# Substitutions in a minibinder against a translational machinery protein

The target was a translational machinery protein from Oxalobacteraceae.

Target sequence: MSFQHAVVWLDQTEAHVIHFTRDDAETEVIKTTSQHKKAGVVSNNRAEEDTTYMDEVIAALTEAKQILVVGPGQEKLALMRHMTKAHADTADKVVSVETVDHPNDGELLTYARKYFVKSDLTH

Starting binder sequence: SDEKIASKFLVLFSKLASRSKDKEKKKFYLNIFDIWIDNADEPVKDTLKKAKKAVKKGKKFKKAKKLILKALDNYNSEELEDLMEKALAAQ

Structure prediction before any mutation:
């Protein structure tokens, strides 16, 4: 069974993709190959590394029908740019782009379920 | 048809802004739009300002999309990419 909804939280180092229904959820974690973290380490922001990371994240999202994109920094916007550039059909499925601090996966899932309950009620 | 990526990006965020009922989310999306306005030349800047007004009303997204596409049609792909780079760097 394919899931209708997905949420992705991402920063410079990793992305957490949760596909979910009311009752079920499956989580995938995608980590960049870069060793650098934005805070406190000199970042290697080579375009090729960013593209590989973004492509892997998008590949995890392509089967969802509605996508919530969240994160604390610029990576959520970089993902949207990359999606728009290479995966326009997936970009059209994004229903919101939001600033969300560093949740654990349970908090992320709860947030996403709450978002889509409200979205469904406003149809 | 050949669609400019940067135009699709701004249209997408304008759609998100026009749909948003949350004041802070709407402000976030509109700040991205403002970077495009601040870095555009006339007459594109004036047309984008009109598009922003339509986005803020929420129910006028179809008008806003038309204005965005008309304004950005004055730029080639390299100029649009430069504007998008500036918008991303400002965040």
């Amino acid at each position: 069974m394919s899931f209708q909804h997905a949420v992705v939280w991402l920063d410079q180092t990793e992305a957490h993709v949760i596909h979910f229904t009311r009752d079920d959820a499956e989580t995938e974690v995608i980590k960049t190959t870069s060793q650098h973290k934005k805070a406190g380490v000199v970042s290697n922001n080579r375009a090729e590394e960013d593209t590989t990371y973004m492509d892997e994240v998008i590949a995890a999202l392509t089967e969802a029908k509605q996508i919530l994109v969240v994160g604390p920094g610029q990576e959520k916007l970089a993902l949207m740019r990359h999606m728009t550039k290479a995966h326009a059909d997936t970009a059209d499925k994004v229903v919101s782009v939001e600033t969300v601090d560093h949740p654990n996966d349970g908090e992320l899932l709860t947030y996403a379920r709450k978002y889509f309950v409200k979205s469904d009620l406003t149809h | 048809s050949d669609e400019k990526i940067a135009s699709k990006f701004l249209v997408l965020f304008s759609k998100l802004a026009s749909r948003s009922k949350d004041k802070e989310k709407k402000k976030f999306y509109l700040n991205i739009f403002d970077i495009w306005i601040d870095n555009a030349d006339e007459p594109v800047k004036d047309t984008l300002k009109k598009a922003k007004k339509a986005v803020k009303k929420g129910k006028k997204f179809k008008k806003a999309k038309k204005l965005i596409l008309k304004a950005l049609d004055n730029y080639n792909s390299e100029e649009l990419e430069d504007l998008m780079e500036k918008a991303l760097a400002a965040q």

The structures and binding effects described here may be plausible, but all were computed and none was measured.

## Helices 1 and 5 along the target's helical face

The first variant combined F13->Q and R19->K in binder helix 1, and its predicted affinity was lower than that of the starting design. Binder F13 had rested against the target's L77, M80 and V97, whereas R19 only grazed target V95. The variant could not be placed reliably on the target. Losing an aromatic ring from that hydrophobic patch was the likelier cause, although the substitutions were not separated.

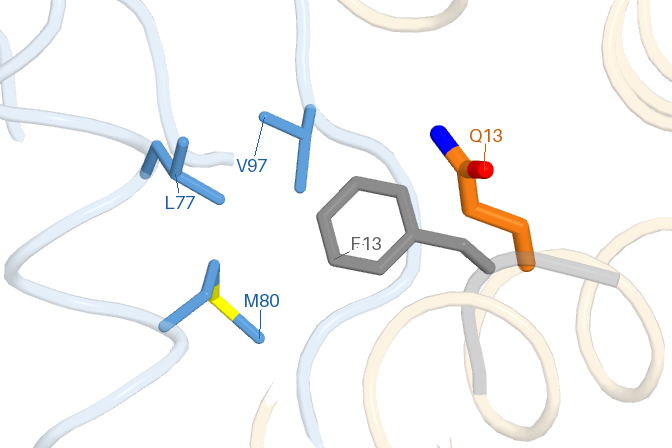
Binder F13->Q beside target L77, M80 and V97, with the old side chain in gray, the new one in orange and target residues in blue. In every panel, a dashed line is a polar contact in that particular model; only those that persist from model to model count as bonds in the text.

Pairing F9->Y in helix 1 with E81->Q in helix 5 gave a poorer predicted binder. Binder F9 had packed against target M80 and R81, and binder E81 had formed a salt bridge with the same arginine. No dependable model of the complex emerged, so either the added hydroxyl or the missing charge could have been responsible.

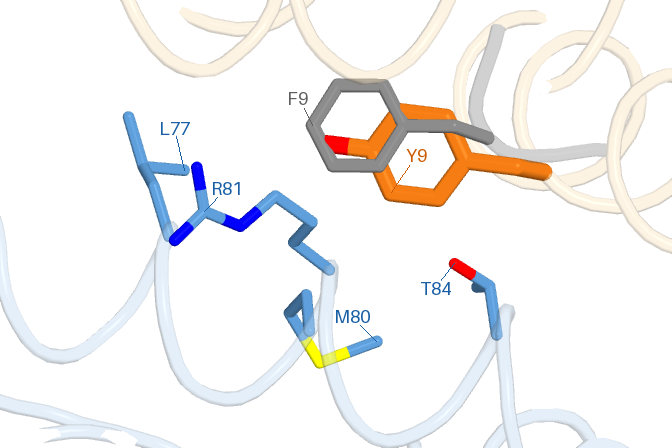
Binder F9->Y with target L77, M80, R81 and T84.

With R19->F in helix 1 and A89->T in helix 5, predicted affinity decreased. The original binder residues made only glancing contacts, R19 with target V95 and A89 with target Q74. The variant's binding position was uncertain, and such marginal contacts did not explain the loss.

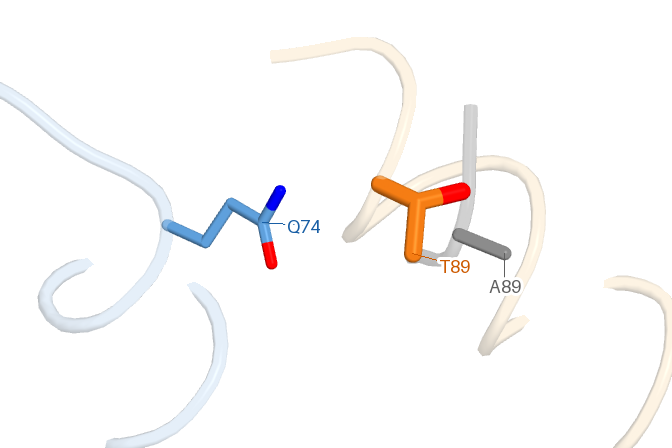
Binder A89->T near target Q74.

The single substitution I5->T, near the start of helix 1, was computed to be favorable. Binder I5 had lain against target T84 and K85, and the smaller, more polar threonine retained only the contact with K85. The contacts offered no clear reason for the gain. This variant became the current lead.

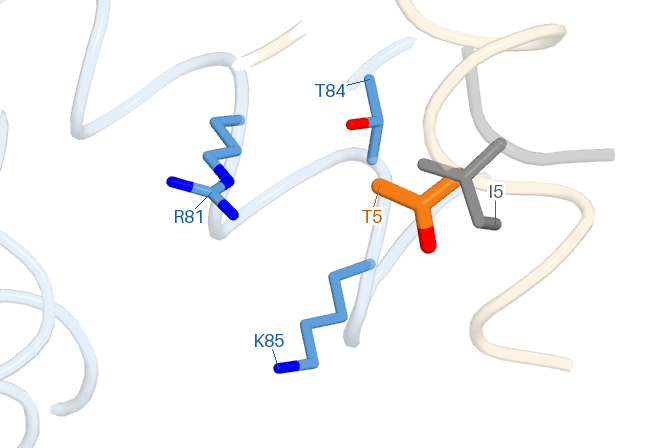
Binder I5->T alongside target R81, T84 and K85.

A variant carrying E81->Q and E85->Y in helix 5 was predicted to bind more weakly than the current lead. Both binder glutamates had formed salt bridges with target R81, and without them the complex could not be modelled with confidence. The result suggested that this arginine needed an acidic partner, though the bulk of tyrosine may also have interfered.

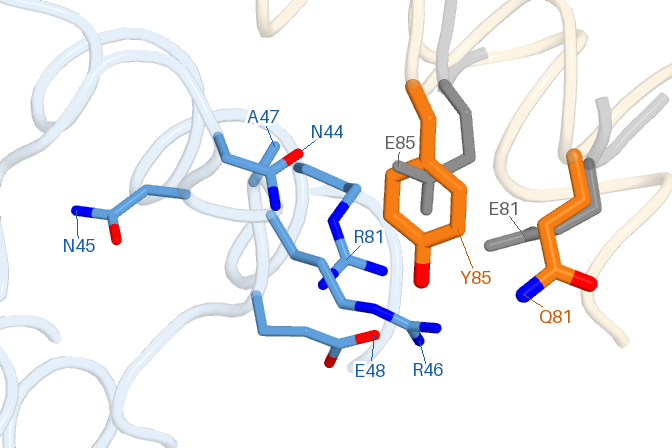
Binder E81->Q and E85->Y with target R81 and the stretch from N44 to E48.

Predicted affinity fell with L12->T in helix 1. Binder L12 had packed against target M80, but threonine merely brushed target M80 and T84. Threonine is shorter and more polar than leucine, so it probably covered the hydrophobic methionine less well. Its branching near the backbone also makes it less suited to a helix.

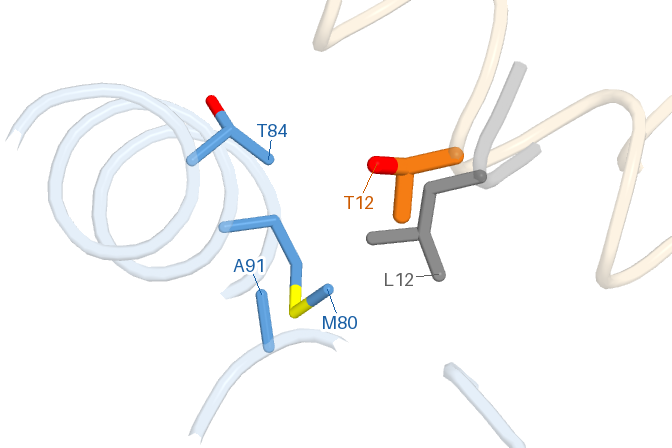
Binder L12->T facing target M80, T84 and A91.

Together, T5->Q in helix 1 and E85->T in helix 5 left predicted affinity about the same. Binder Q5 reached target T84 as well as K85, while binder T85 replaced the salt bridge to target R81 with a hydrogen bond. Elsewhere, binder F9 gained contact with target T84 and binder F28 with target K76, but binder L12 lost its packing against target M80. These changes may have offset one another, and neither substitution was kept.

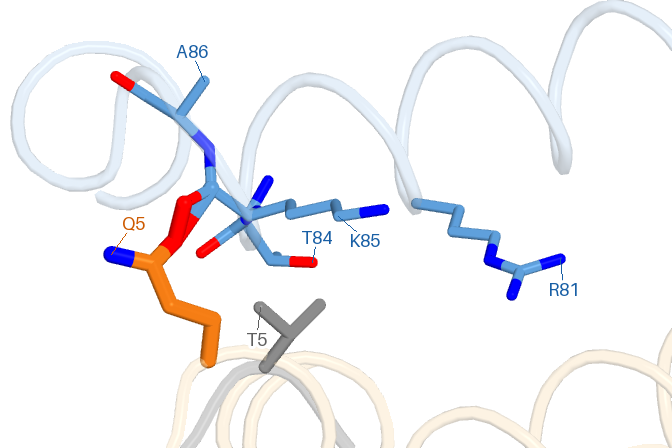
Binder T5->Q beside target R81, T84, K85 and A86.

## Around target Q74, L77 and R81

Combining I32->K in helix 2 with A89->S in helix 5 was computed to be strongly unfavorable. Binder I32 had sat against target L77, while A89 lay at the fringe of target Q74. No reliable binding arrangement was found for the variant. A charged lysine beside the target's leucine was a plausible cause, but this pair alone could not establish it.

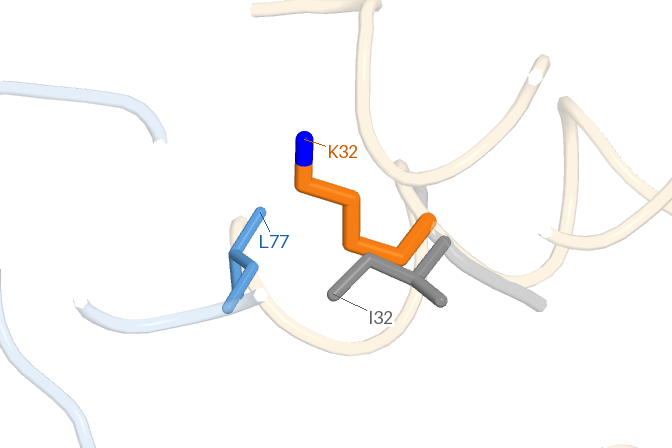
Binder I32->K next to target L77.

The substitution Q91->N, in the binder's C-terminal loop, made no appreciable difference to predicted affinity. Asparagine keeps the amide of glutamine on a shorter side chain, and it leaned on target L77 as glutamine had. The current lead was retained.

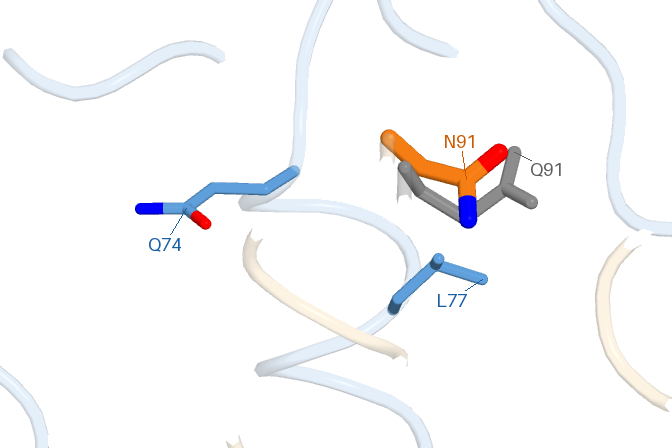
Binder Q91->N with target Q74 and L77.

A variant with E85->N in helix 5 was predicted to bind about as tightly as the current lead. The salt bridge to target R81 became a hydrogen bond, and binder F28 picked up a contact with target K76. As with the earlier threonine, the charge at binder position 85 appeared dispensable, perhaps because binder E81 still paired with the arginine. The substitution was not carried forward.

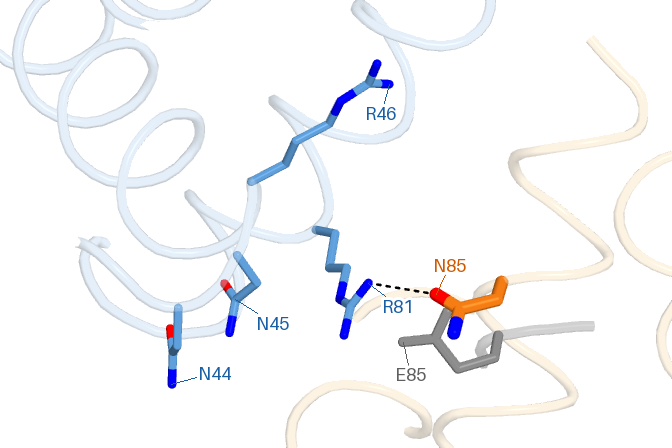
Binder E85->N near target N44, N45, R46 and R81.

When M84->F in helix 5 was combined with Q91->N in the terminal loop, predicted affinity increased. Both positions kept their partners, binder F84 against target R81 and binder N91 against target L77. Binder L88 gained contact with target A78, and binder E85 lost its salt bridge. Because Q91->N alone had been neutral, phenylalanine probably supplied the gain, perhaps by offering the arginine a broad, flat surface. Both substitutions entered the current lead.

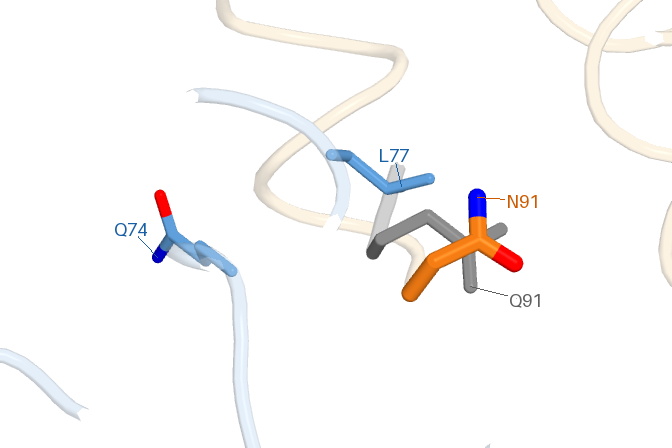
Binder Q91->N beside target Q74 and L77.

Introducing K8->R in helix 1 and L88->I in helix 5 produced a much poorer predicted binder. Binder K8 had hardly reached target T84, whereas R8 packed against target T84 and A88. Binder I88 kept the leucine's contacts with target Q74, L77 and A78 and added R81. However, binder L12 and L16 lost their packing against target M80 and V95, respectively. The new contacts may have come at the expense of more valuable hydrophobic ones, though neither substitution could be singled out.

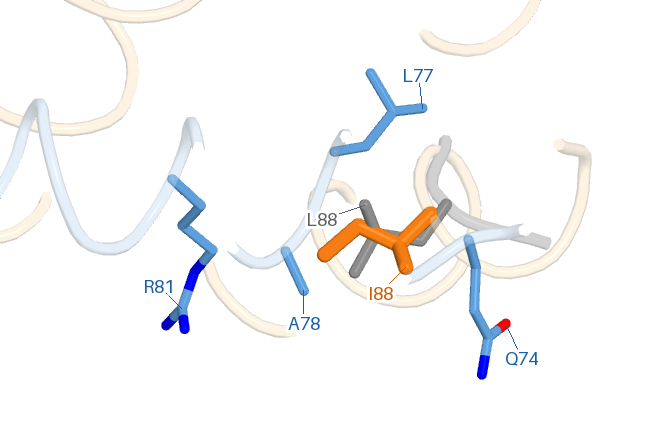
Binder L88->I among target Q74, L77, A78 and R81.

The variant with S7->A in helix 1 and L88->E in helix 5 was predicted to bind more tightly. Binder E88 gave up the leucine's contact with target Q74, still lay against target L77 and A78, and formed a salt bridge with target R81. Glutamate can suit such a site because its methylene groups pack while its carboxylate pairs with a charge. Binder position 7 had no consistent target contact before or after, although alanine may have stabilized the helix. This variant became the current lead.

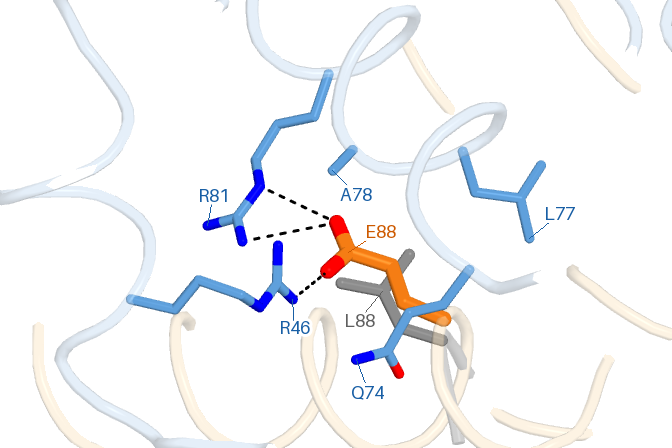
Binder L88->E with target R46, Q74, L77, A78 and R81.

## The hydrophobic patch and the adjacent arginine

Predicted affinity decreased sharply with F9->Y in helix 1 plus E81->Q and A89->M in helix 5. Binder Y9 kept the ring's contacts with target M80 and R81 and added T84, but binder Q81 lost the salt bridge and M89 made no lasting contact. Binder E88 shifted its packing from target L77 and A78 to R81. Every variant containing E81->Q had fared poorly, which pointed to the lost charge without isolating it.

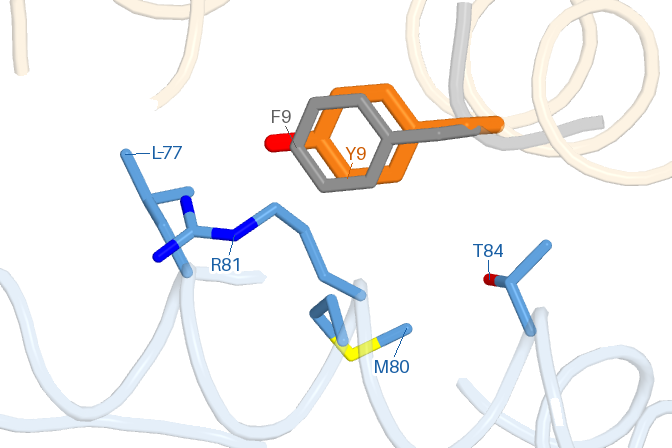
Binder F9->Y facing target L77, M80, R81 and T84.

On its own, I32->L in helix 2 lowered predicted affinity. Binder I32 had packed against target L77, which the leucine only skimmed. Since the two side chains are isomers, the fit here appeared to depend on shape as well as hydrophobicity.

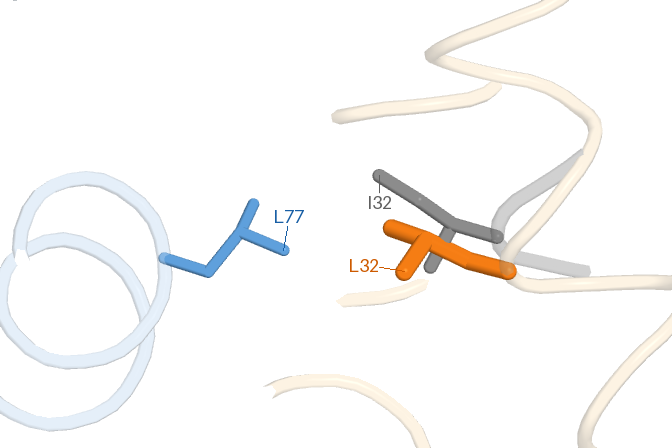
Binder I32->L beside target L77.

The substitution F13->S in helix 1 made predicted affinity far lower. Binder F13 had spanned target L77, M80 and V97, and with serine the model no longer settled on a trustworthy complex. A small polar side chain presumably left this patch uncovered, consistent with the earlier variant that placed glutamine here.

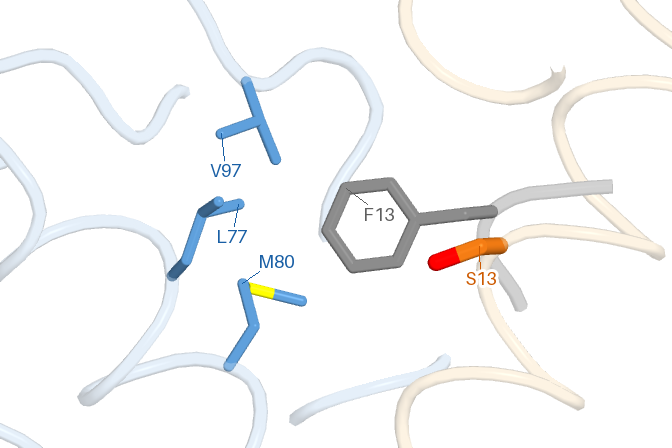
Binder F13->S with target L77, M80 and V97, the variant superimposed on the earlier design's pose.

Restoring two starting residues in helix 5, through F84->M and E88->L, was computed to be highly unfavorable. Binder M84 still touched target R81, and binder L88 lay against target L77 and R81 but could not form a salt bridge. Binder E85 regained its own bridge to the arginine, evidently without making up the difference. The result supported the value of the ring and the glutamate as a pair, without showing how much each contributed.

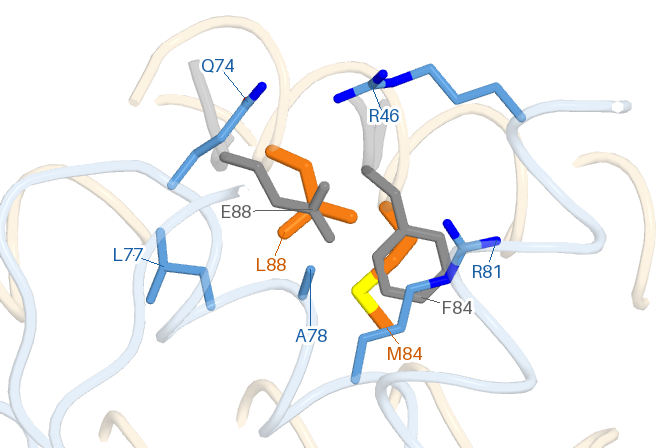
Binder F84->M and E88->L with target R46, Q74, L77, A78 and R81.

## The target's loop and strand at the interface edge

Three substitutions, D2->E in helix 1, A89->S in helix 5 and A90->L in the terminal loop, yielded a better predicted binder. Binder S89 turned a marginal contact with target Q74 into a hydrogen bond. Binder L90 came lightly against target K76 and L77, while position 2 remained without a stable partner. Binder N91 gained hydrogen bonds to target K76 and the backbone of target P72, and binder L12 gained contact with target A91.

Better anchoring of the binder's C terminus was a reasonable explanation, although no single substitution could be credited. The presence of A89->S here also suggested that I32->K had caused the earlier loss when the two were paired. All three substitutions joined the current lead.

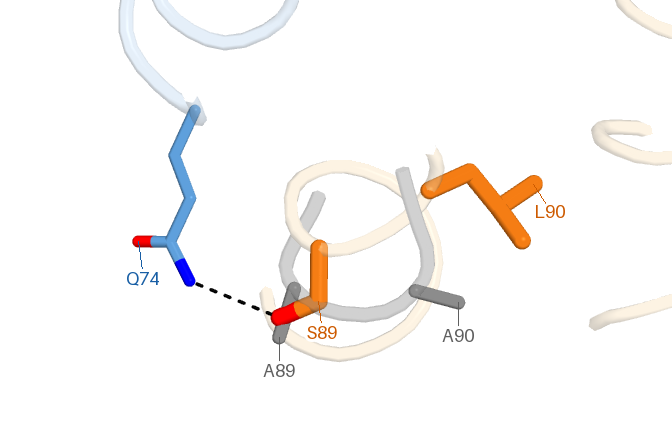
Binder A89->S and A90->L near target Q74.

With K25->E in helix 2 and E88->T in helix 5, the design was predicted to bind much more weakly. Binder E25 still lay against target E98, but like charges now replaced a salt bridge. Binder T88 touched and hydrogen-bonded to target R81, losing the glutamate's salt bridge and its packing against target L77 and A78.

The whole binder shifted. Its L16, F28 and E81 gained contacts with target V97, K76 and K85, respectively, while its L12 parted from target M80 and A91 and its N91 from target P72. Disrupted charge pairing at either site could have accounted for the decline, and the variant was set aside.

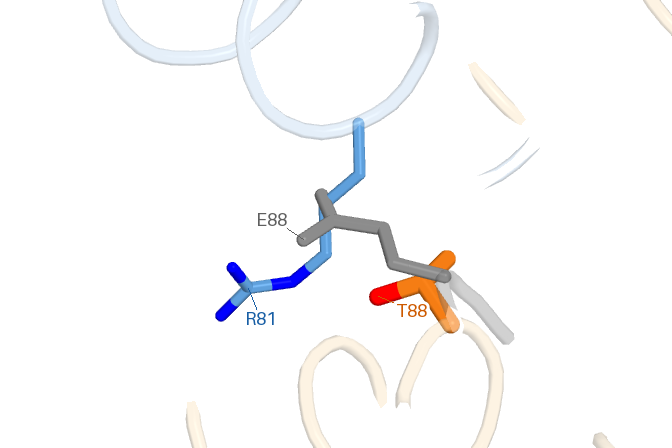
Binder E88->T beside target R81, with the old binder superimposed on the new pose.

## The interface as a whole

The best design overall carried D2->E, I5->T, S7->A, M84->F, L88->E, A89->S, A90->L and Q91->N. Its predicted affinity was far higher than that of the starting design, and its interface was modelled with confidence.

Final binder sequence: SEEKTAAKFLVLFSKLASRSKDKEKKKFYLNIFDIWIDNADEPVKDTLKKAKKAVKKGKKFKKAKKLILKALDNYNSEELEDLFEKAESLN

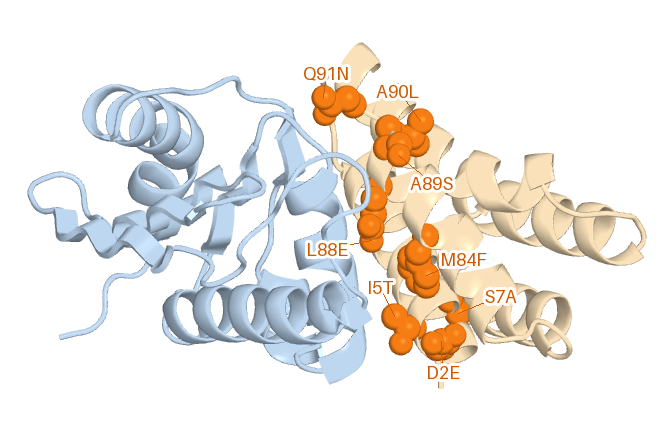
The final complex, with the target in pale blue, the binder in pale orange and side chains that differ from the start as orange spheres.

The predictions favored well-fitted hydrophobic side chains over target L77, M80 and V97. The clearest evidence supported phenylalanine at binder position 13, leucine at 12 and isoleucine at 32. Binder F9, L16 and F28 extended this surface, and binder Y29 hydrogen-bonded to target S96 and the backbone of target V97, although none of these was tested alone.

Around target R81, the predictions favored glutamates at binder positions 81 and 88 and an aromatic ring at 84, largely on evidence from combined substitutions. Binder position 85 tolerated small, neutral hydrogen-bonding residues. At the edges, the preferred binder had T5 against target K85, a positive K25 opposite target E98, and small polar side chains at 89 and 91 that hydrogen-bonded to target P72, Q74, K76 and T99.

The changes to avoid, by these predictions, were small or polar replacements in the hydrophobic patch, altered branching at binder position 32, loss of the acids at binder positions 81 and 88, and a negative charge facing target E98.